Sequence changes in a minibinder against a helicase ATP-binding domain

The binder covered a largely hydrophobic surface of a eukaryotic helicase ATP-binding domain-containing protein, made up of a strand edge, a neighbouring helix and the loop between them.

Target sequence: MGLGKTIQSIAFLYHLYTFENVKGPFLVIAPLSTLEHWKRTVEEWTNMNCILYYDQNGQPGRRSIQYYEWYHLNITMRGTTVPSELNKFQVLITSYEVFLLDYNDVIVNIPFQFIIVD

Starting binder, 69 residues: RDGSTFVAIRLDPGDSDSEIAALLSEAFDRALKDEGRETKERIAEALIDHFRRYSSADDENRIYIIILV

The predicted pose of the binder on its target:
């Protein structure tokens, strides 16, 4: 596992986010064994919100991620919530298998501006 | 002098799907040596589909793909 590759990639991504008006969202597709490392690196080196889109329980676990972590809730003056068009996260991290399984139903709907394939 | 590299690809809306597929295939062969060819091809197809969906929205967004070695 190339230690510098993850940090270099995240540093580049964070530069785009901070200085180049690329506000994402951003996608990382990586081997399953590296997903936690990617998530920790983003959290340790940036202030971007990142979500690991993988669950050992399969689709039911991923559906829970979508329900609770995916969208900003726009709260109206009366306290009613509606989903916003903006995703809550700046970075989505997932495996190759999950990306392929969920592309047509879920991931296709996210307008990623920058995609890292590890 | 560095021990790590990545290949940055900026997709051009004017290129055909086959041109983009060839570009991605070349980059995947250099960088993603551990992944099987079918997986690479399916990923490339999905990335092209995503690019076409959002690049034709007639906005100023750019789409970059970085492929790590």
């Amino acid at each position: 596992m190339g230690l510098g590759k993850t940090i270099q990639s995240i540093a580049f991504l964070y530069h785009l986010y901070t200085f180049e008006n690329v506000k994402g969202p951003f996608l990382v597709i990586a081997p399953l064994s590296t997903l936690e490392h990617w998530k920790r690196t983003v959290e340790e080196w940036t202030n971007m919100n990142c979500i690991l889109y993988y669950d050992q329980n399969g689709q039911p676990g991923r559906r829970s991620i979508q329900y609770y972590e995916w969208y900003h809730l726009n709260i109206t003056m009366r306290g009613t919530t509606v989903p916003s068009e903006l995703n809550k996260f700046q970075v989505l991290i997932t495996s190759y298998e999950v990306f392929l399984l969920d592309y047509n139903d879920v991931i296709v709907n996210i307008p990623f501006q920058f995609i890292i394939v590890d | 002098r560095d021990g790590s590299t990545f290949v940055a690809i900026r997709l051009d809306p004017g290129d055909s799907d086959s041109e983009i597929a060839a570009l991605l295939s070349e980059a995947f062969d250099r960088a993603l040596k551990d992944e099987g060819r079918e997986t690479k091809e399916r990923i490339a197809e999905a990335l092209i589909d995503h690019f076409r969906r959002y690049s034709s929205a007639d906005d100023e967004n750019r789409i970059y793909i970085i492929i790590l070695v």

At the start, the binder's second helix lay against the target from Y96 to F112, and its second strand paired with target residues Q113 to V117. All structures, and every verdict on whether binding rose, fell or held, were computed rather than measured. Each round modified the best design so far, called the reference. Residues belong to the binder unless assigned to the target.

1. V69Q made no appreciable difference in silico and was not kept. The terminal valine had formed a backbone hydrogen bond to target K5, whereas glutamine only grazed that residue, suggesting that little depended on this bond.

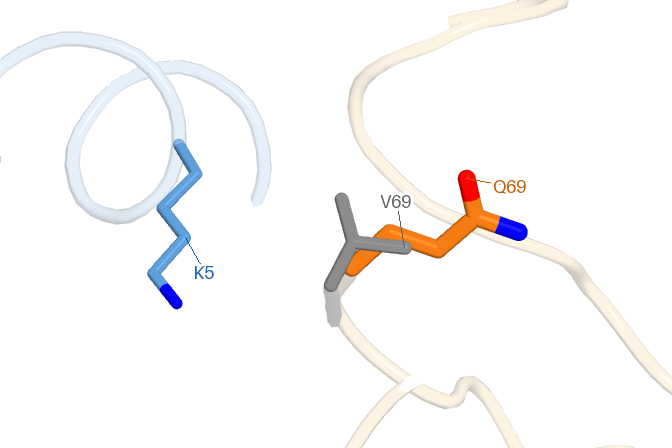
V69Q beside target K5, with the old side chain in gray, the new one in orange and the target in blue. Throughout, dashed lines are the polar contacts of just the one model drawn; some don't hold up in repeat predictions, and the text doesn't count them.

2. R1S outperformed the starting design in silico and became the reference. Neither residue made a lasting contact with the target. Elsewhere, F6 settled against target F12 and N61 lost its hydrogen bond to target Q113, but these shifts offered no clear explanation for the gain.

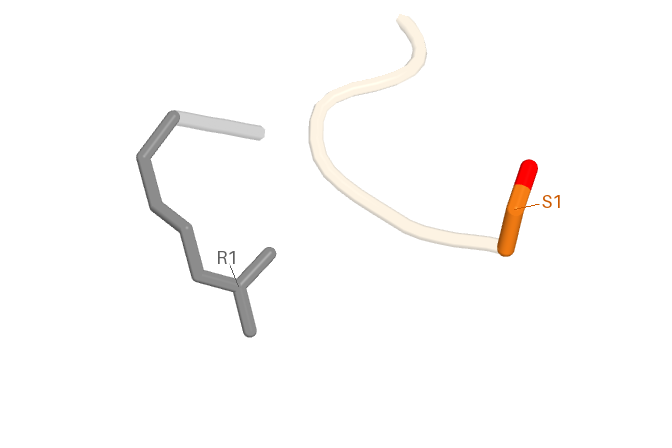
R1S, with the old binder superposed on the new pose and no target residue near enough to draw.

3. I63V was level with the reference by the score and was set aside. Isoleucine at this second-strand position had brushed target Q113, and the smaller valine brushed target F112, Q113 and I115. With so little packing involved, losing a methyl group probably cost little.

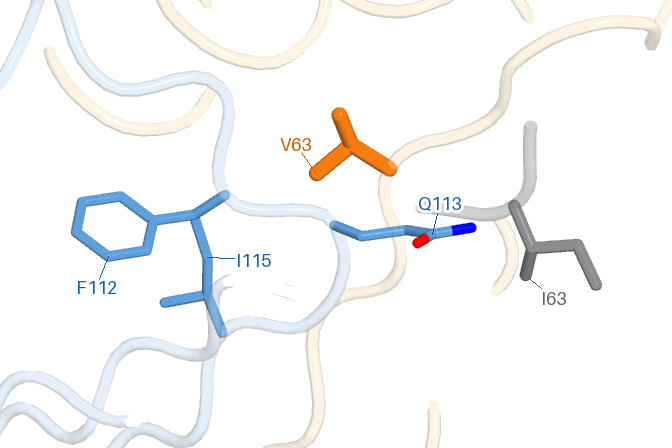
I63V near target F112, Q113 and I115, with the old binder superposed on the new pose.

4. D17E was expected to enhance affinity and was carried forward. Both acidic residues lay in the first helix, away from the target. L32 gained packing on target Y96, and H50 on target I115, while other contacts lapsed. Glutamate generally suits helices better than aspartate, so the benefit may have come through the binder's own fold.

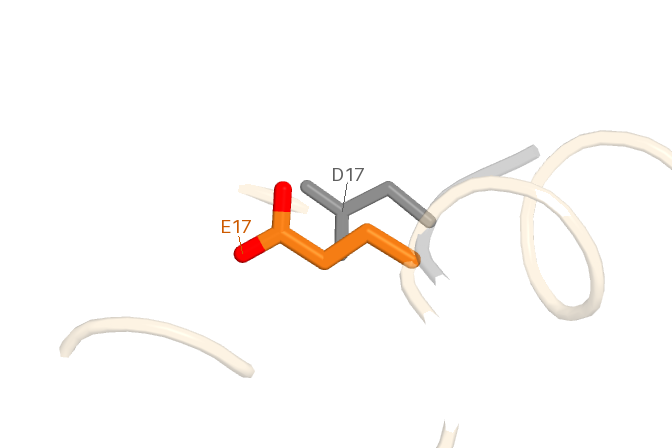
D17E, with no target residue near enough to draw.

5. The predicted effect of H50Y was negative, so histidine stayed. From the second helix, it had rested against target P111, F112 and I115. Tyrosine gave up target P111 but added packing on target Y103 and V108 and a hydrogen bond to the backbone of target I110. Nearby Y54 lost its packing on target I110, so the larger ring may have crowded its neighbour despite its own new contacts.

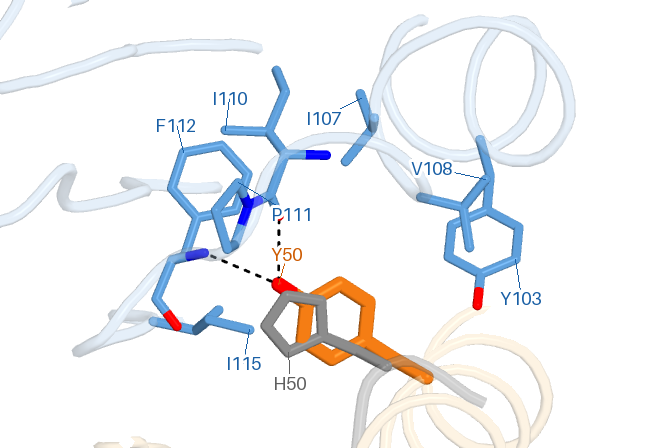
H50Y among target Y103, V108, I110, P111, F112 and I115.

6. D2L and I63V together underperformed in silico and were discarded. Loop position 2 had no stable contact before or after, and position 63 still only skimmed the target around F112 and Q113. The contacts did not account for the decline.

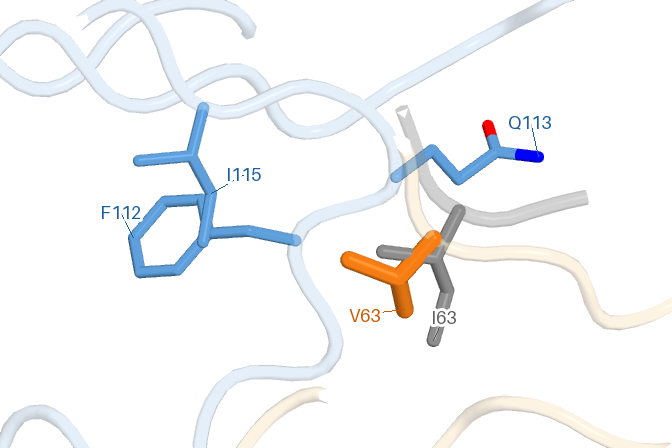
I63V near target F112, Q113 and I115.

7. N61V left predicted affinity about the same and was not adopted. Valine could not reproduce the hydrogen bond from this loop asparagine to target Q113. That bond appeared dispensable, as polar contacts often are when water can replace them.

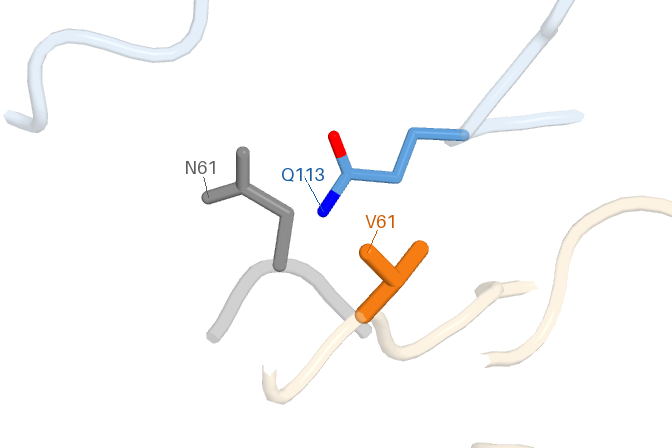
N61V beside target Q113, with the old binder superposed on the new pose.

8. Combining L32S with R62K had a neutral predicted effect, and the reference stood. Serine gave up the packing of loop residue L32 on target Y96 and V117, while position 62 stayed in marginal contact with target Q113. T39 came to rest on target Y96, possibly compensating.

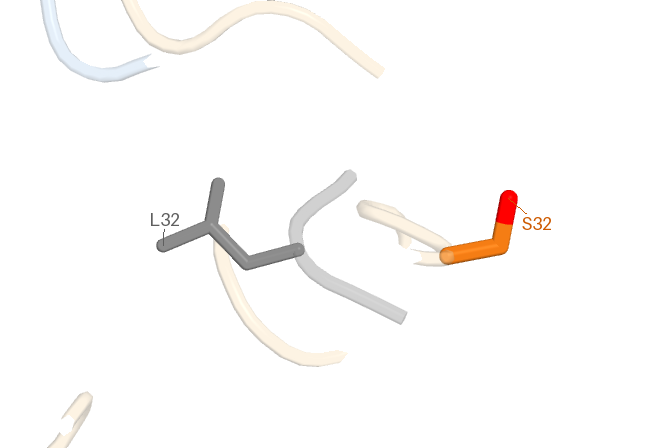
L32S, with the old binder superposed on the new pose and no target residue near enough to draw.

9. D2L alone matched the reference in silico and was not retained. Neither residue engaged the target consistently. Each change from round 6 had now proved neutral singly, although I63V had been tested on an earlier reference.

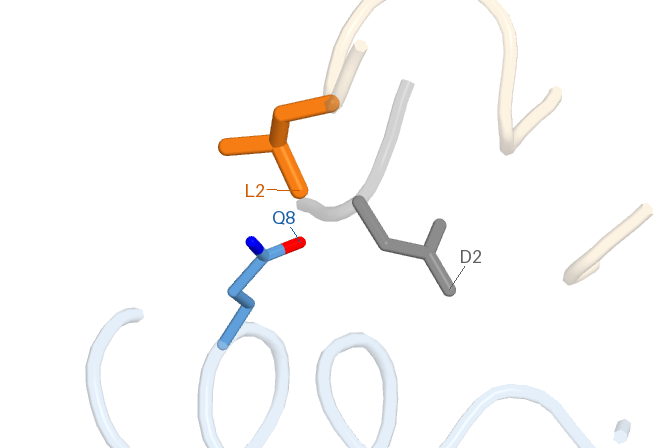
D2L near target Q8, with the old binder superposed on the new pose.

10. R53A was expected to preserve affinity, and the reference was unchanged. Shortening this second-helix side chain removed its packing on target V108. Target Y103 also lost hydrogen bonds with A46 and D49 but gained one with H50, suggesting that this part of the interface could rearrange at little cost.

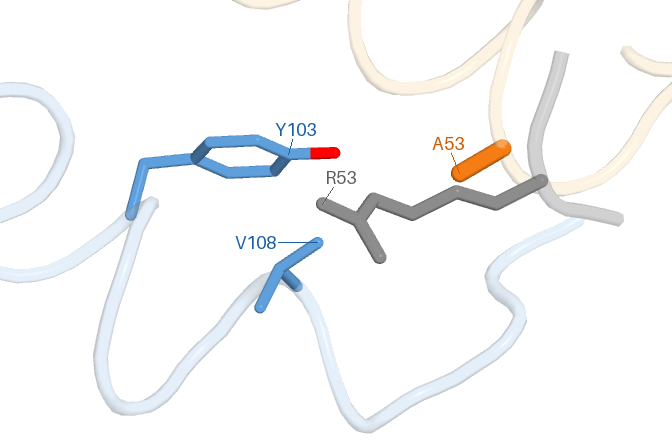
R53A beside target Y103 and V108.

11. I43K with Y54F was far inferior by the score and was rejected. In the second helix, I43 had nestled among target Y96, F99 and L100; lysine kept only the first of these, which L32 and E35 no longer packed against. Phenylalanine still lay on target I110 and P111 but lacked the hydroxyl that had bonded to the backbone of target V108. A charge in a hydrophobic patch and a lost hydrogen bond were both plausible causes, and the round did not separate them.

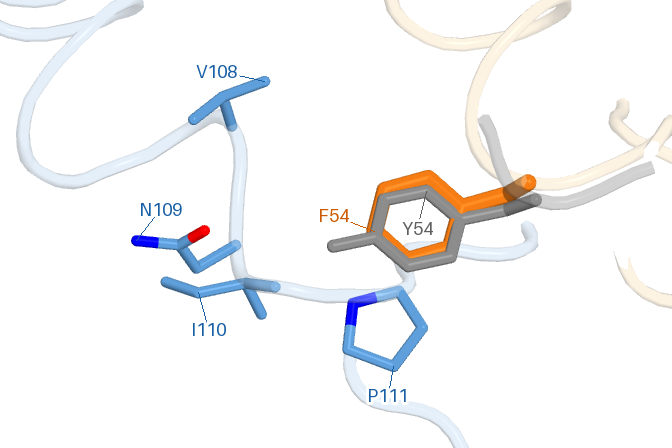
Y54F against target V108, N109, I110 and P111.

12. D2L with Y64R was expected to reduce affinity sharply and was dropped. Position 2 again made no stable contact, and the neutral result of round 9 pointed to Y64R. Arginine preserved both the backbone pairing with target Q113 and I115 and the contact with target F114. A flexible, charged chain was probably a poorer partner for that phenyl ring than tyrosine had been.

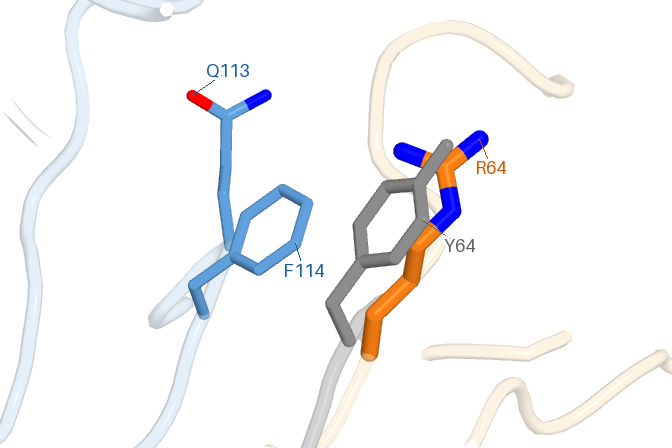
Y64R beside target Q113 and F114.

13. I65T performed on a par with the reference in silico and was not kept. Isoleucine had lightly touched target I115 and V117. Threonine formed backbone hydrogen bonds with target Q113 and I115 and leaned on target F114. These were the usual partners of Y64, so the strand may have shifted, without net benefit.

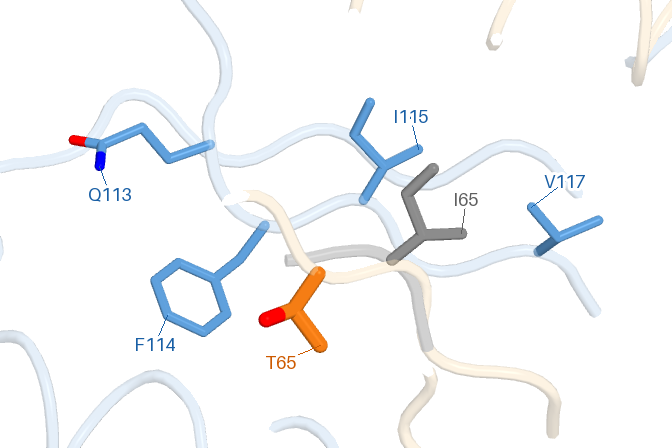
I65T alongside target Q113, F114, I115 and V117.

14. D2S with I43L was superior by the score, and both changes entered the reference. Position 2 remained without a stable contact. Leucine kept position 43 hydrophobic and in contact with target Y96 and F99, though no longer with target L100. Its shape or its greater preference for helices may have helped, but neither change was tested alone.

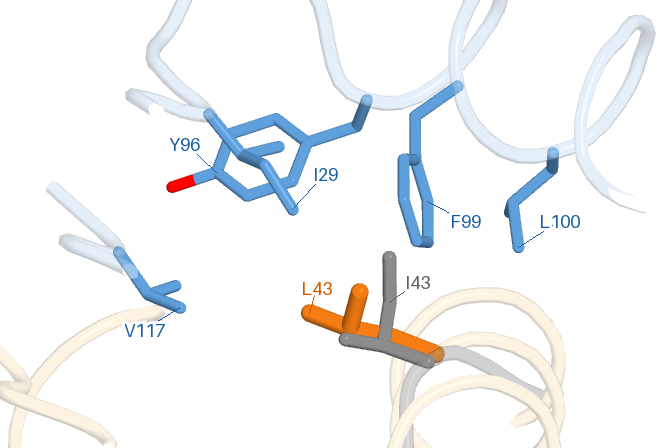
I43L among target I29, Y96, F99, L100 and V117.

15. For Y64H, the predicted effect was strongly negative, and tyrosine was retained. Backbone pairing with target Q113 and I115 and contact with target F114 again survived. As in round 12, H50 lost its packing on target P111 and its bond to the backbone of target F112. The histidine and arginine results together suggested that this site needed tyrosine's broad, mostly nonpolar ring.

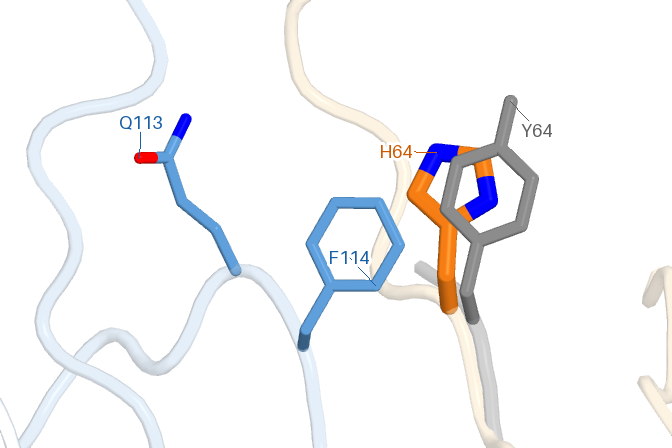
Y64H beside target Q113 and F114.

16. N61R neither enhanced nor reduced predicted affinity noticeably and was left out. In this reference the asparagine only grazed target Q113, and arginine made similarly faint contact with target P111 and Q113, consistent with a peripheral position.

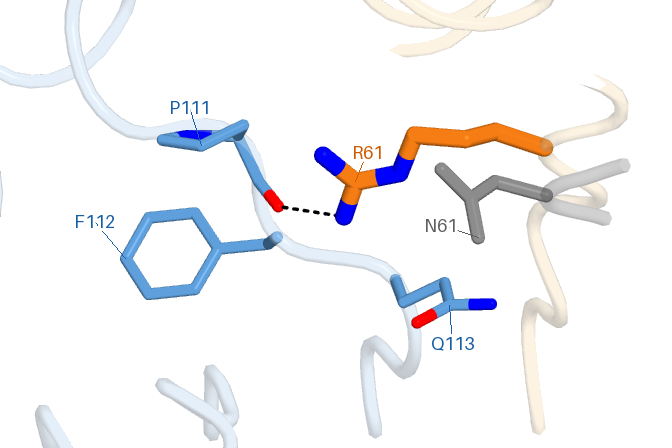
N61R near target P111, F112 and Q113.

17. S2L was about equal to the reference by the score, so serine stayed. Leucine reached target Q8, whereas serine had no regular partner, but an isolated contact from the binder's N-terminal loop apparently added little.

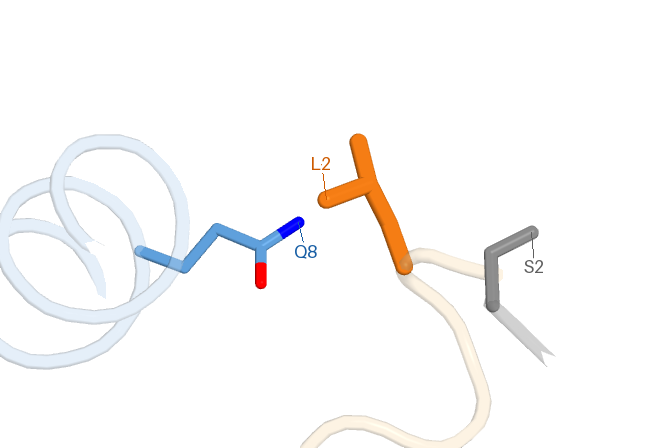
S2L beside target Q8, with the old binder superposed on the new pose.

18. N61R with I63V underperformed in silico and was not adopted. Position 61 lost its faint contact with target Q113, and valine lay loosely by target F112, Q113 and I115. Each change had been neutral alone, I63V on an earlier reference, and the contacts left the decline unexplained.

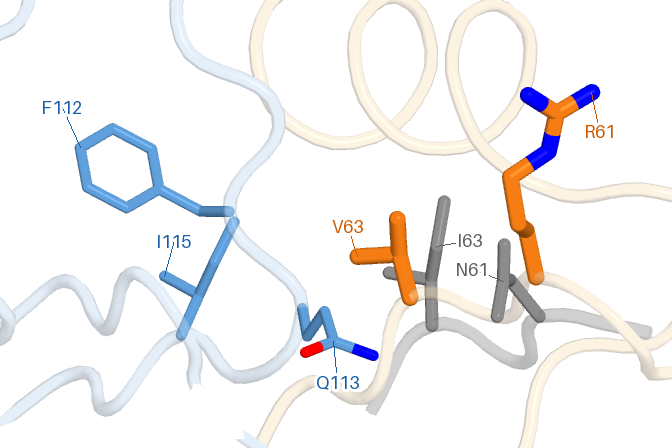
N61R and I63V near target F112, Q113 and I115.

The best design came from round 14 and carried R1S, D2S, D17E and I43L. It far outperformed the starting binder in silico, and its interface was predicted with confidence.

Final sequence: SSGSTFVAIRLDPGDSESEIAALLSEAFDRALKDEGRETKERLAEALIDHFRRYSSADDENRIYIIILV

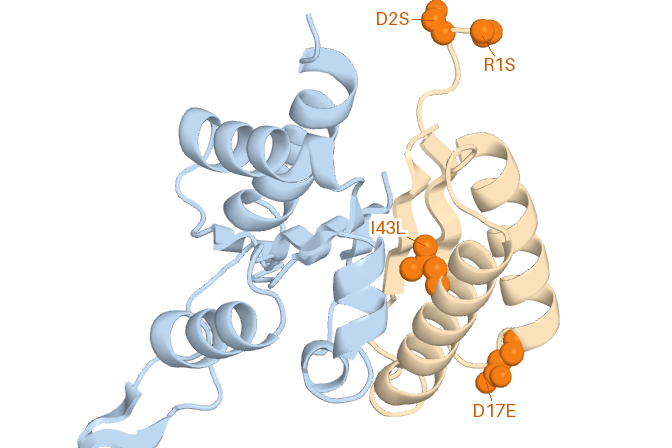
The final complex, with the target in pale blue, the binder in pale orange and the side chains that differ from the start as orange spheres.

Overall, the predictions favored a binder whose strand paired with target Q113 to V117 through Y64, I66 and L68, with tyrosine against target F114 and the two aliphatic side chains against target F12, W38 and I116. On the helix, they favored an aliphatic residue at position 43 facing target Y96 and F99, and histidine at 50 against target P111 and F112. The best design also kept Y54, whose hydroxyl bonded to the target backbone, and A46 and D49 on target Y103. Serine at 1 and glutamate at 17 were preferred without any steady contact, while positions 32, 53, 61, 62, 65 and 69 tolerated substitution. The predictions argued against arginine or histidine at 64, tyrosine at 50, lysine at 43 together with phenylalanine at 54, and I63V combined with either D2L or N61R.